The target is the hydrogenase maturation peptidase HycI from unclassified Elusimicrobiota: MKPAWLKTLQDELTGAKRVVLVGVGNPARGDDAAGVLIAQKIEAALLENKKQTLRFEKIDVVIAEDVIENYTGKIRKLRPTHIIIVDACMSGNLPGAVSIVDQSKIDDGEVSTHRLPLTMAIEYFKQELHAKTVLLGIEPQEITCEETISAVIKDAIETTSSVLCKYFSE

The starting binder is a 75-residue minibinder: MTKEEILKKIEKNLKEIIESSKTLIKLLKRRKELRKYGLGKFTEEEIDQNEMYIRMTKAYIRFNIRKVKEYLKML

Predicted starting complex, target first:
């Protein structure tokens, strides 16, 4: 059985050709590393299995950390039809929960934990690149000043990375 | 949402417009300097990056304006 967020993601990616996956987060802030670590695992998996058949014409991974605004030029040059942003998001769910973040919560600007509103980058992607943009959020357990990641988030990172890699390779 | 909550959201959007406009003014002044001296003084990356920030800032202003209009309809 596929997780519910994957079905939602599939719907959002209808007609996708060139997909850019963007890992956002701060590796020095505990569970805030989740988006970066997921993106890193997917990038490594795609490189390891170079002969695999991909679901889309092109899949690129951008590890933006907590400075996505510095990567918008790179992302533009990739000419994406769709962008998936992976980030730790406080959406009111249980720690480790993974979901496609609703547009109204993104517009409110309270889903991301520690940075300039992702809204600036998202609005650029929508208005200037005409790229459908989806935010895949992982509910953190604890944002700290240390690199240690909670066990529940380590599990969420492994599961999410595995699901996405499988989805991208079919 | 209550009317008070809607008004607070409008206030937040208006503050974002003001601050982003100040940022845009700085970026436009920077653009003038970059164009005056060009590649003789600045890298292509520096010039391109400033143009990207201008585009992002404009998009964000448009977004906040749209949100103000939406919230006004809810009052």
């Amino acid at each position: 059985m596929k997780p519910a967020w994957l079905k939602t993601l599939q719907d959002e990616l209808t007609g996708a050709k060139r997909v850019v996956l963007v890992g956002v987060g701060n590796p020095a802030r505990g569970d805030d590393a989740a988006g970066v670590l997921i993106a890193q695992k997917i990038e490594a998996a795609l490189l390891e299995n170079k002969k695999q058949t991909l679901r889309f014409e092109k899949i690129d991974v951008v590890i933006a950390e907590d400075v996505i605004e510095n990567y918008t030029g790179k992302i533009r040059k990739l000419r994406p039809t769709h962008i998936i942003i992976v980030d730790a998001c406080m959406s009111g769910n249980l720690p480790g929960a993974v979901s496609i973040v609703d547009q109204s919560k993104i517009d409110d600007g309270e889903v991301s934990t520690h940075r300039l509103p992702l809204t600036m980058a998202i609005e650029y992607f929508k208005q200037e690149l005409h790229a459908k943009t989806v935010l895949l959020g992982i509910e953190p357990q604890e944002i700290t000043c240390e690199e240690t990641i909670s066990a529940v988030i380590k599990d969420a990172i492994e599961t999410t990375s595995s699901v996405l890699c499988k989805y991208f390779s079919e | 949402m209550t009317k008070e909550e809607i008004l607070k959201k409008i206030e937040k959007n208006l503050k974002e417009i003001i601050e982003s406009s100040k940022t845009l003014i700085k970026l436009l002044k920077r653009r003038k300097e970059l164009r005056k001296y060009g590649l003789g003084k600045f890298t292509e990356e520096e010039i391109d990056q400033n143009e990207m920030y201008i585009r992002m800032t404009k998009a964000y202003i448009r977004f906040n304006i749209r949100k103000v209009k939406e919230y006004l309809k809810m009052l």

The site is largely helical. The target's Thr119, Met120, Ala121 and Tyr124 offer a surface for nonpolar packing, accompanied by many acidic residues, including Glu69, Asp107, Asp108, Glu123 and Glu128. The binder's second helix supplies most of the contacts, while its first helix reaches the target's Asp108.

Every structure and effect described here is computed, and none comes from a measurement. Each mutant alters the binder and is compared with its parent, the best design up to that point.

## Mutant 1: Ala59Glu

Ala59, on the second helix, rests against the target's Glu123 and makes a backbone hydrogen bond with its Gln127. Ala59Glu, when placed in the parent, unfavorably shifts predicted binding. The mutant has no reliable placement on the target, plausibly because the new carboxylate is repelled by the target's Glu123 and Glu128.

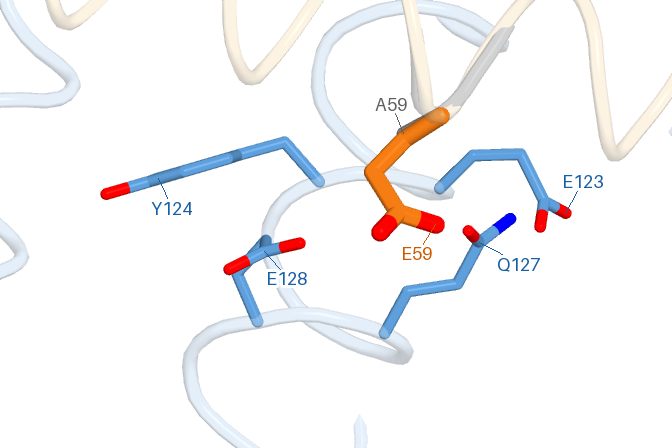
Ala59Glu overlaid on the parent's pose, with the old side chain gray, the new one orange, and the target's Glu123, Tyr124, Gln127 and Glu128 blue. In every panel, a dashed line is a polar contact in that particular model; the text follows the consensus of the predictions, so the two can differ.

## Mutant 2: Thr57Ser

Thr57, also on the second helix, only grazes the target's Met120. All told, the Thr57Ser mutant is predicted to bind more weakly, and its position is uncertain. So marginal a contact does not explain why losing a methyl group matters.

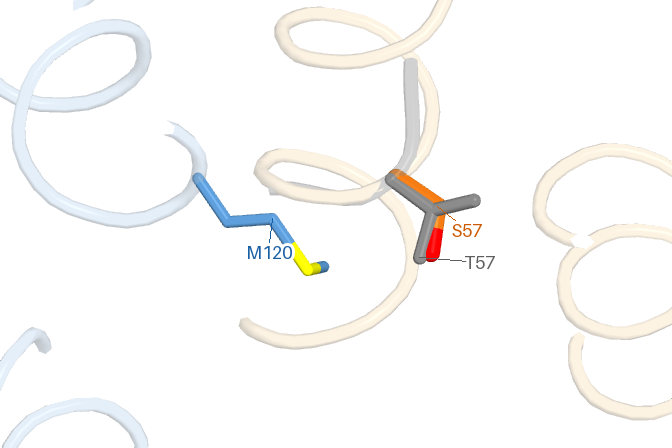
Thr57Ser overlaid on the parent's pose, beside the target's Met120.

## Mutant 3: Lys12Tyr

Lys12, on the first helix, donates a hydrogen bond to the backbone of the target's Asp108. For the Lys12Tyr mutant, predicted affinity relative to the parent falls. No dependable complex emerges. In this parent, the ring may be unable to make up for the bond formed by the flexible, positively charged lysine.

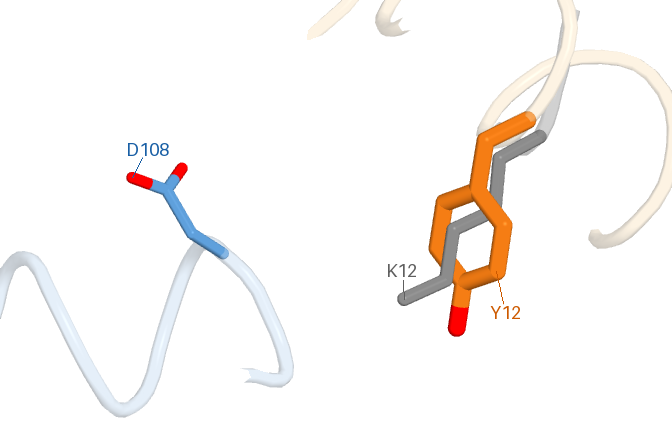
Lys12Tyr beside the target's Asp108.

## Mutant 4: Thr57Ser/Tyr71Phe

Both residues lie on the second helix, where Thr57 brushes the target's Met120 and Tyr71 its Asp108. Placed in the parent, Thr57Ser/Tyr71Phe shifts computed binding unfavorably and leaves the pose in doubt. Since Thr57Ser is unfavorable alone, the effect of removing the tyrosine hydroxyl remains unknown.

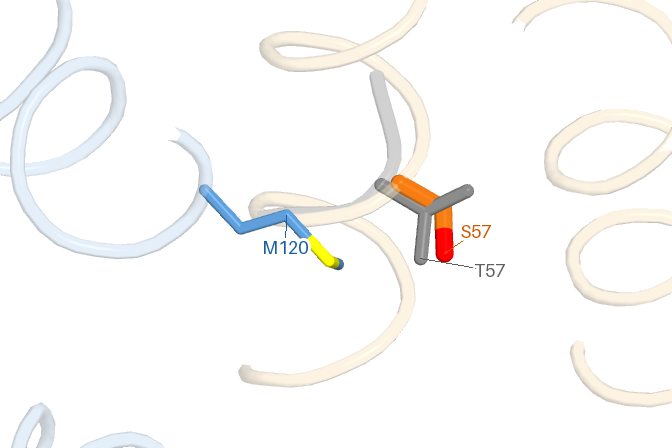
Thr57Ser in the double mutant, overlaid on the parent's pose near the target's Met120.

## Mutant 5: Lys26Ile/Tyr53Asn

Lys26, on the first helix, has no lasting contact with the target. Tyr53, on the second, lies against the target's Glu69 and hydrogen-bonds to its Asn70. All told, the Lys26Ile/Tyr53Asn mutant is expected to bind more weakly. Its contacts cannot be assigned with confidence. Asparagine can form hydrogen bonds but lacks the reach and broad face of tyrosine, a likely cost, although Lys26Ile may also contribute.

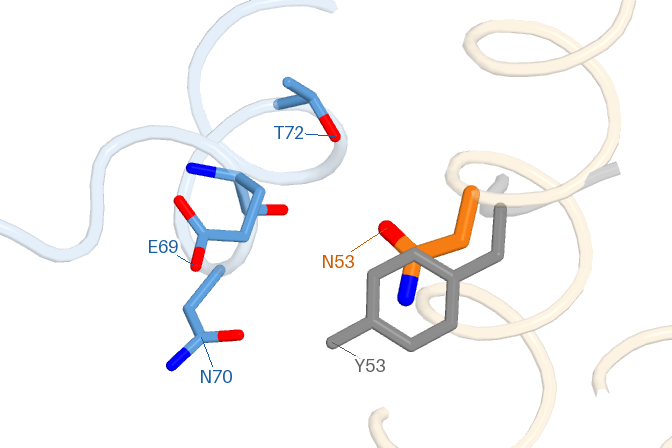
Tyr53Asn with the target's Glu69, Asn70 and Thr72.

## Mutant 6: Arg55Gln/Tyr60Asn

On the second helix, Arg55 leans on the target's Tyr124, close to the like charge of its Arg76, and Tyr60 covers the target's Thr119 and Met120. For the Arg55Gln/Tyr60Asn mutant, modelled affinity falls, and no clear binding mode remains. Lost packing may outweigh any relief of charge repulsion, but the two changes cannot be separated.

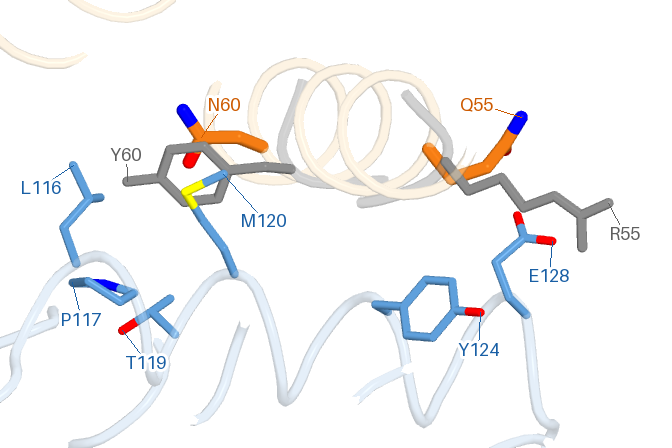
Tyr60Asn and Arg55Gln with the target's Leu116, Pro117, Thr119, Met120, Tyr124 and Glu128.

## Mutant 7: Tyr53Leu/Phe63Leu

Tyr53 meets the target's Glu69 and Asn70, while Phe63, farther along the same helix, sits against the target's Asp107, Thr119 and Glu123. Introducing Tyr53Leu/Phe63Leu into the parent shifts predicted binding unfavorably. The complex is poorly defined. Leucine is nonpolar but has neither a flat ring nor a hydroxyl, which suggests that at least one position needs more than hydrophobicity.

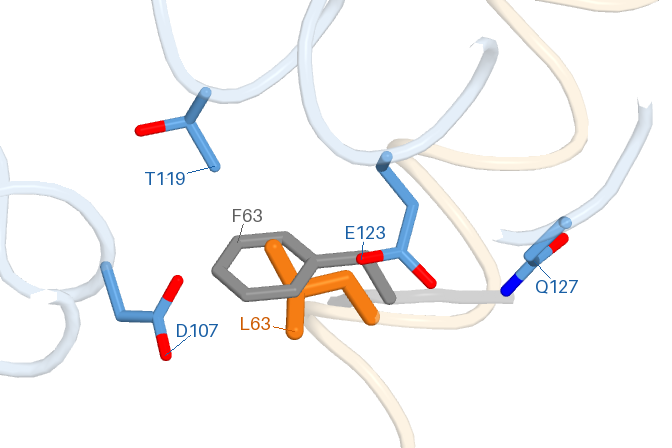
Phe63Leu with the target's Asp107, Thr119, Glu123 and Gln127.

## Mutant 8: Tyr53Ala/Met56Ile

Met56 nestles among the target's Glu69, Thr72, Met120, Ala121 and Tyr124. One turn away, the binder's Tyr53 engages the target's Glu69 and Asn70. Overall, the Tyr53Ala/Met56Ile mutant is predicted to bind more weakly, with no convincing fit. Alanine removes the ring, and β-branched isoleucine may fit poorly where flexible methionine reaches in. Either change could be responsible.

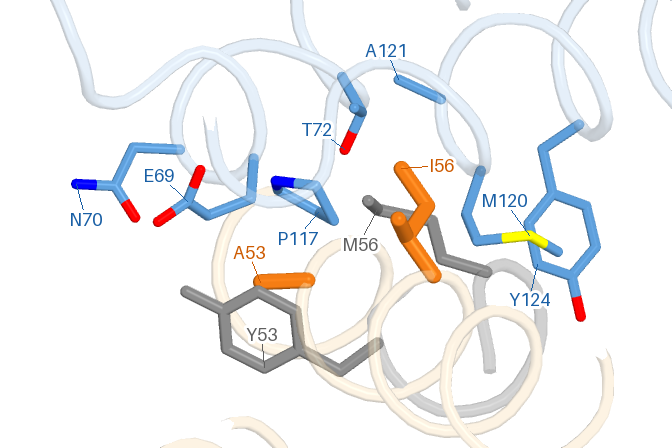
Met56Ile and Tyr53Ala with the target's Glu69, Asn70, Thr72, Pro117, Met120, Ala121 and Tyr124.

## Mutant 9: Tyr60Arg/Arg62Gln

Tyr60 lies over the target's Thr119 and Met120. Arg62, on the same helix, hydrogen-bonds to the target's Gln127 and forms a salt bridge with its Glu128. For the Tyr60Arg/Arg62Gln mutant, computed affinity drops, and the pose is unreliable. Putting a charge on a largely nonpolar patch and giving up an ion pair are both plausible costs.

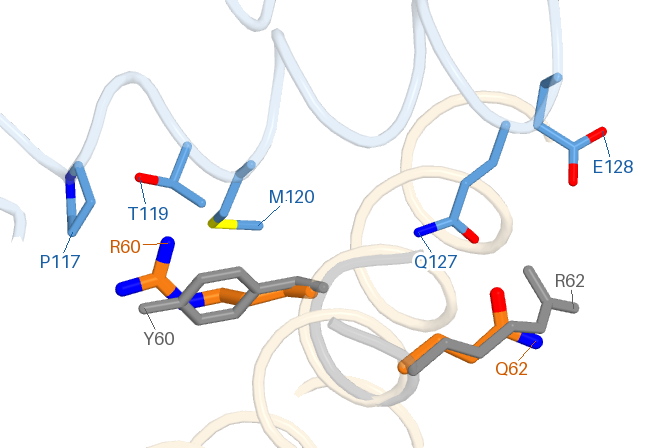
Tyr60Arg/Arg62Gln overlaid on the parent's pose, with the target's Pro117, Thr119, Met120, Gln127 and Glu128.

## Mutant 10: Phe63Trp/Tyr71Asp

Phe63 contacts the target's Asp107, Thr119 and Glu123, and Tyr71 just reaches its Asp108. Phe63Trp/Tyr71Asp, when placed in the parent, shifts modelled binding unfavorably. The binder's orientation is unresolved. The indole may be too large for the space, or the new aspartate may be repelled by the target's Asp108.

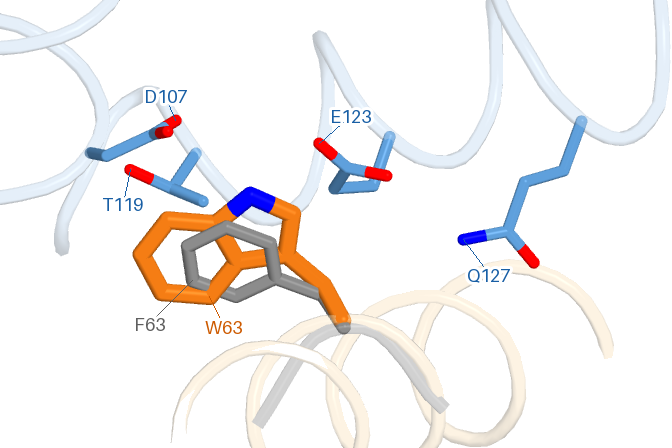
Phe63Trp overlaid on the parent's pose, with the target's Asp107, Thr119, Glu123 and Gln127.

## Mutant 11: Gln49Glu

Gln49, early in the second helix, makes glancing contact with the target's Asn70. All told, the Gln49Glu mutant is predicted to bind more weakly, and it yields no trustworthy complex. The two side chains have nearly the same shape, so the likely cause is the added negative charge near an acidic site, or the loss of the amide's hydrogen-bond donor.

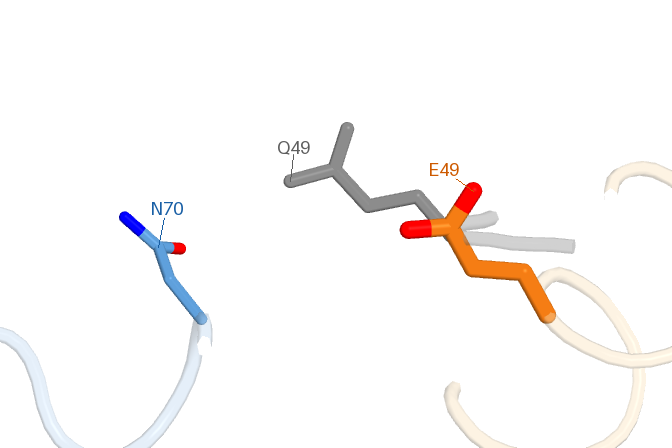
Gln49Glu beside the target's Asn70.

## Mutant 12: Arg66Asp

Arg66, on the second helix, forms a salt bridge with the target's Glu123. For the Arg66Asp mutant, expected affinity falls relative to the parent, which is still the starting design. The mutant cannot be placed with confidence. Reversing the charge probably turns an attraction into a repulsion.

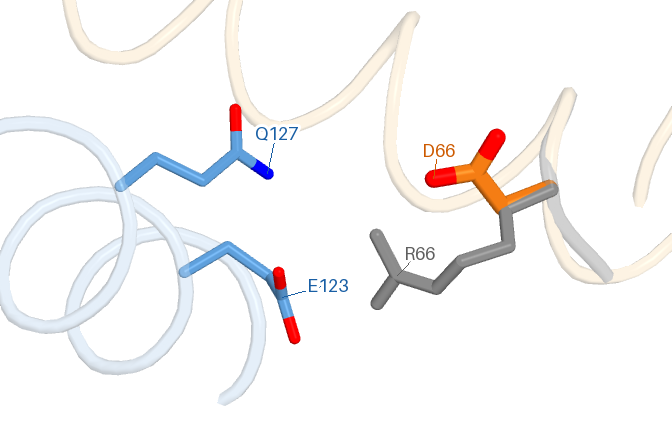
Arg66Asp overlaid on the parent's pose, with the target's Glu123 and Gln127.

## Mutant 13: Asn13His/Ala59Ile

Asn13, on the first helix, makes no persistent contact, while Ala59 touches the target's Glu123 and shares a backbone hydrogen bond with its Gln127. Asn13His/Ala59Ile, when placed in the parent, favorably shifts predicted binding, and this mutant becomes the parent.

His13 hydrogen-bonds to the target's Asp108, and Ile59 presses against its Glu123 and Glu128. Elsewhere in the binder, Lys9 gains a salt bridge to the target's Glu110, Lys12 meets the target's Gly109, and Tyr60 reaches the target's Pro117. In exchange, the binder's Arg55 leaves the target's Tyr124, and the binder's Arg62 loses its bonds to the target's Gln127 and Glu128.

Isoleucine probably fills space that alanine leaves open, without the charge that glutamate brings, and histidine may secure the first helix. Neither change is tested alone, so the gain belongs to the pair.

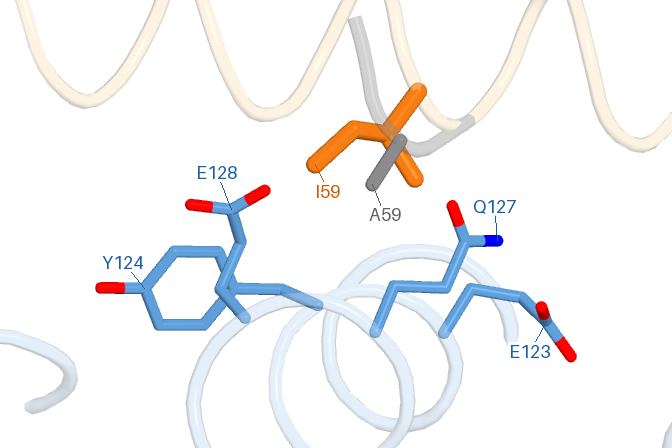
Ala59Ile with the target's Glu123, Tyr124, Gln127 and Glu128.

## Mutant 14: Met52Val

In the new parent, Met52 on the second helix rests on the target's Tyr124. All told, the Met52Val mutant is predicted to bind more strongly, and the change is carried forward. Val52 keeps the same contact, while the binder's Met56 loses touch with the target's Thr72. These contacts do not explain the gain, though a compact side chain may give up less freedom of motion on binding.

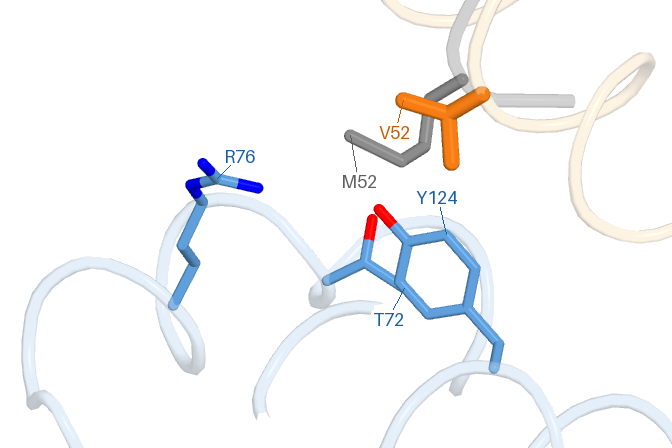
Met52Val with the target's Thr72, Arg76 and Tyr124.

## Mutant 15: Thr23Ser

Thr23 lies on the first helix and has no regular partner on the target. For the Thr23Ser mutant, predicted affinity stays about level, and the parent is retained. Serine finds no partner either, consistent with a conservative change away from the interface.

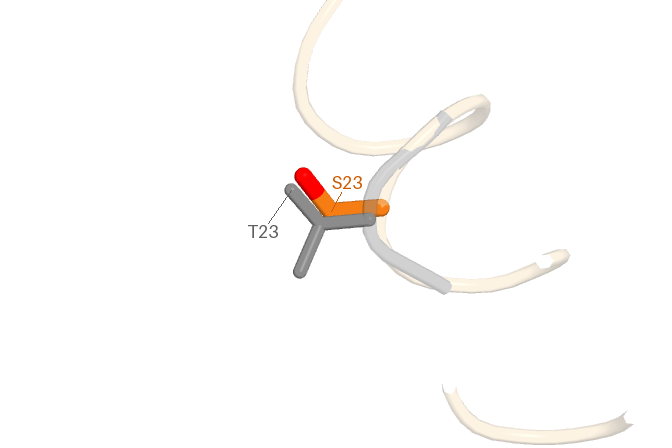
Thr23Ser, with no target residue near enough to draw.

## Mutant 16: Lys9Gln

Lys9, on the first helix, forms salt bridges with the target's Asp108 and Glu110. Placing Lys9Gln in the parent shifts computed binding unfavorably, so lysine stays. Gln9 still touches the target's Asp108, but the ion pairs disappear, as does the contact of the binder's Lys12 with the target's Gly109. Positive charge seems to help hold this helix against the acidic segment.

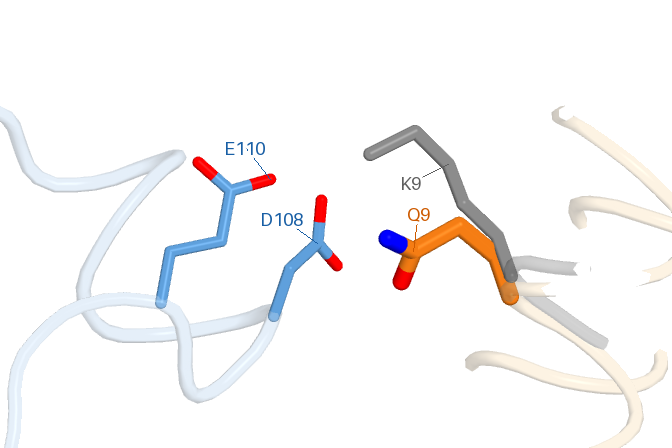
Lys9Gln with the target's Asp108 and Glu110.

## Mutant 17: Lys12Tyr

In the current parent, Lys12 hydrogen-bonds to the backbone of the target's Asp108 and Gly109 and lies against the glycine. All told, the Lys12Tyr mutant is predicted to bind far more strongly, and the change is kept.

Tyr12 gives up those hydrogen bonds and instead rests against both target residues. Glycine leaves the backbone exposed, which can suit a flat ring. Yet the same change is unfavorable in the starting design, so its value depends on context. Asn13His, Ala59Ile and Met52Val, singly or together, may seat the binder so that the ring can use this surface.

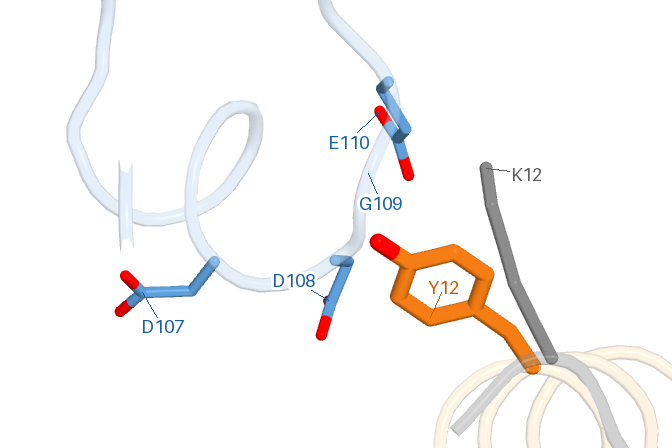
Lys12Tyr with the target's Asp107, Asp108, Gly109 and Glu110.

## The resulting design

The best design is Lys12Tyr/Asn13His/Met52Val/Ala59Ile, with the sequence: MTKEEILKKIEYHLKEIIESSKTLIKLLKRRKELRKYGLGKFTEEEIDQNEVYIRMTKIYIRFNIRKVKEYLKML

Its predicted binding is far better than that of the starting design, and its interface is modelled with confidence.

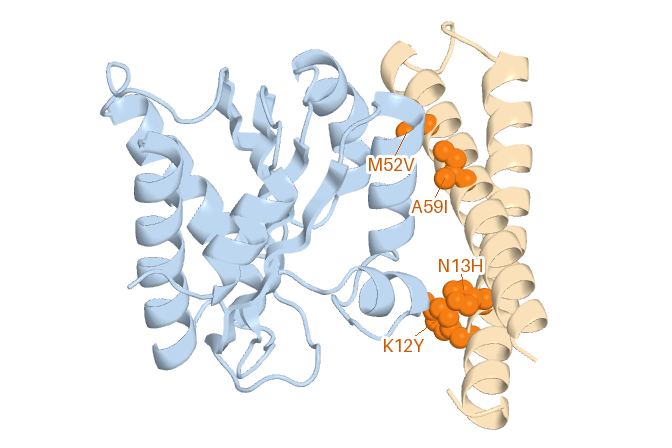
The final complex, with the target pale blue, the binder pale orange, and the side chains that differ from the start as orange spheres.

## What the target wants from a binder

On the binder's second helix, the predictions favor a stripe of nonpolar and aromatic side chains. Compact Val52, flexible Met56 and branched Ile59 gather around the target's Tyr124, and the methionine also reaches the target's Met120 and Ala121. Rings appear to suit binder positions 53, 60 and 63, which face the target's Glu69 and Asn70, its Pro117, Thr119 and Met120, and its Asp107, Thr119 and Glu123, respectively. Apart from Val52, support for these residues comes from contacts and paired changes.

At the target's segment from Asp108 to Glu110, the predictions favor a positive charge at binder position 9, a hydrogen-bonding histidine at 13 (tested with Ile59), and tyrosine at 12. That tyrosine is favored alongside His13, Val52 and Ile59, but not on its own.

Polar contacts complete the modelled interface. The binder's Arg66 and Arg55 pair with the target's Glu123 and Glu128, respectively. The binder's Gln49 hydrogen-bonds to the backbone of the target's Glu69, and the binder's Tyr71 to the target's Asp108.

The predictions disfavor acidic residues at binder positions 49, 59 and 66, loss of the charge at 9, and, in the starting design, serine at 57. Every pair of changes that replaces the binder's Tyr53, Met56, Tyr60 or Phe63 also lowers predicted affinity, so these residues are best retained.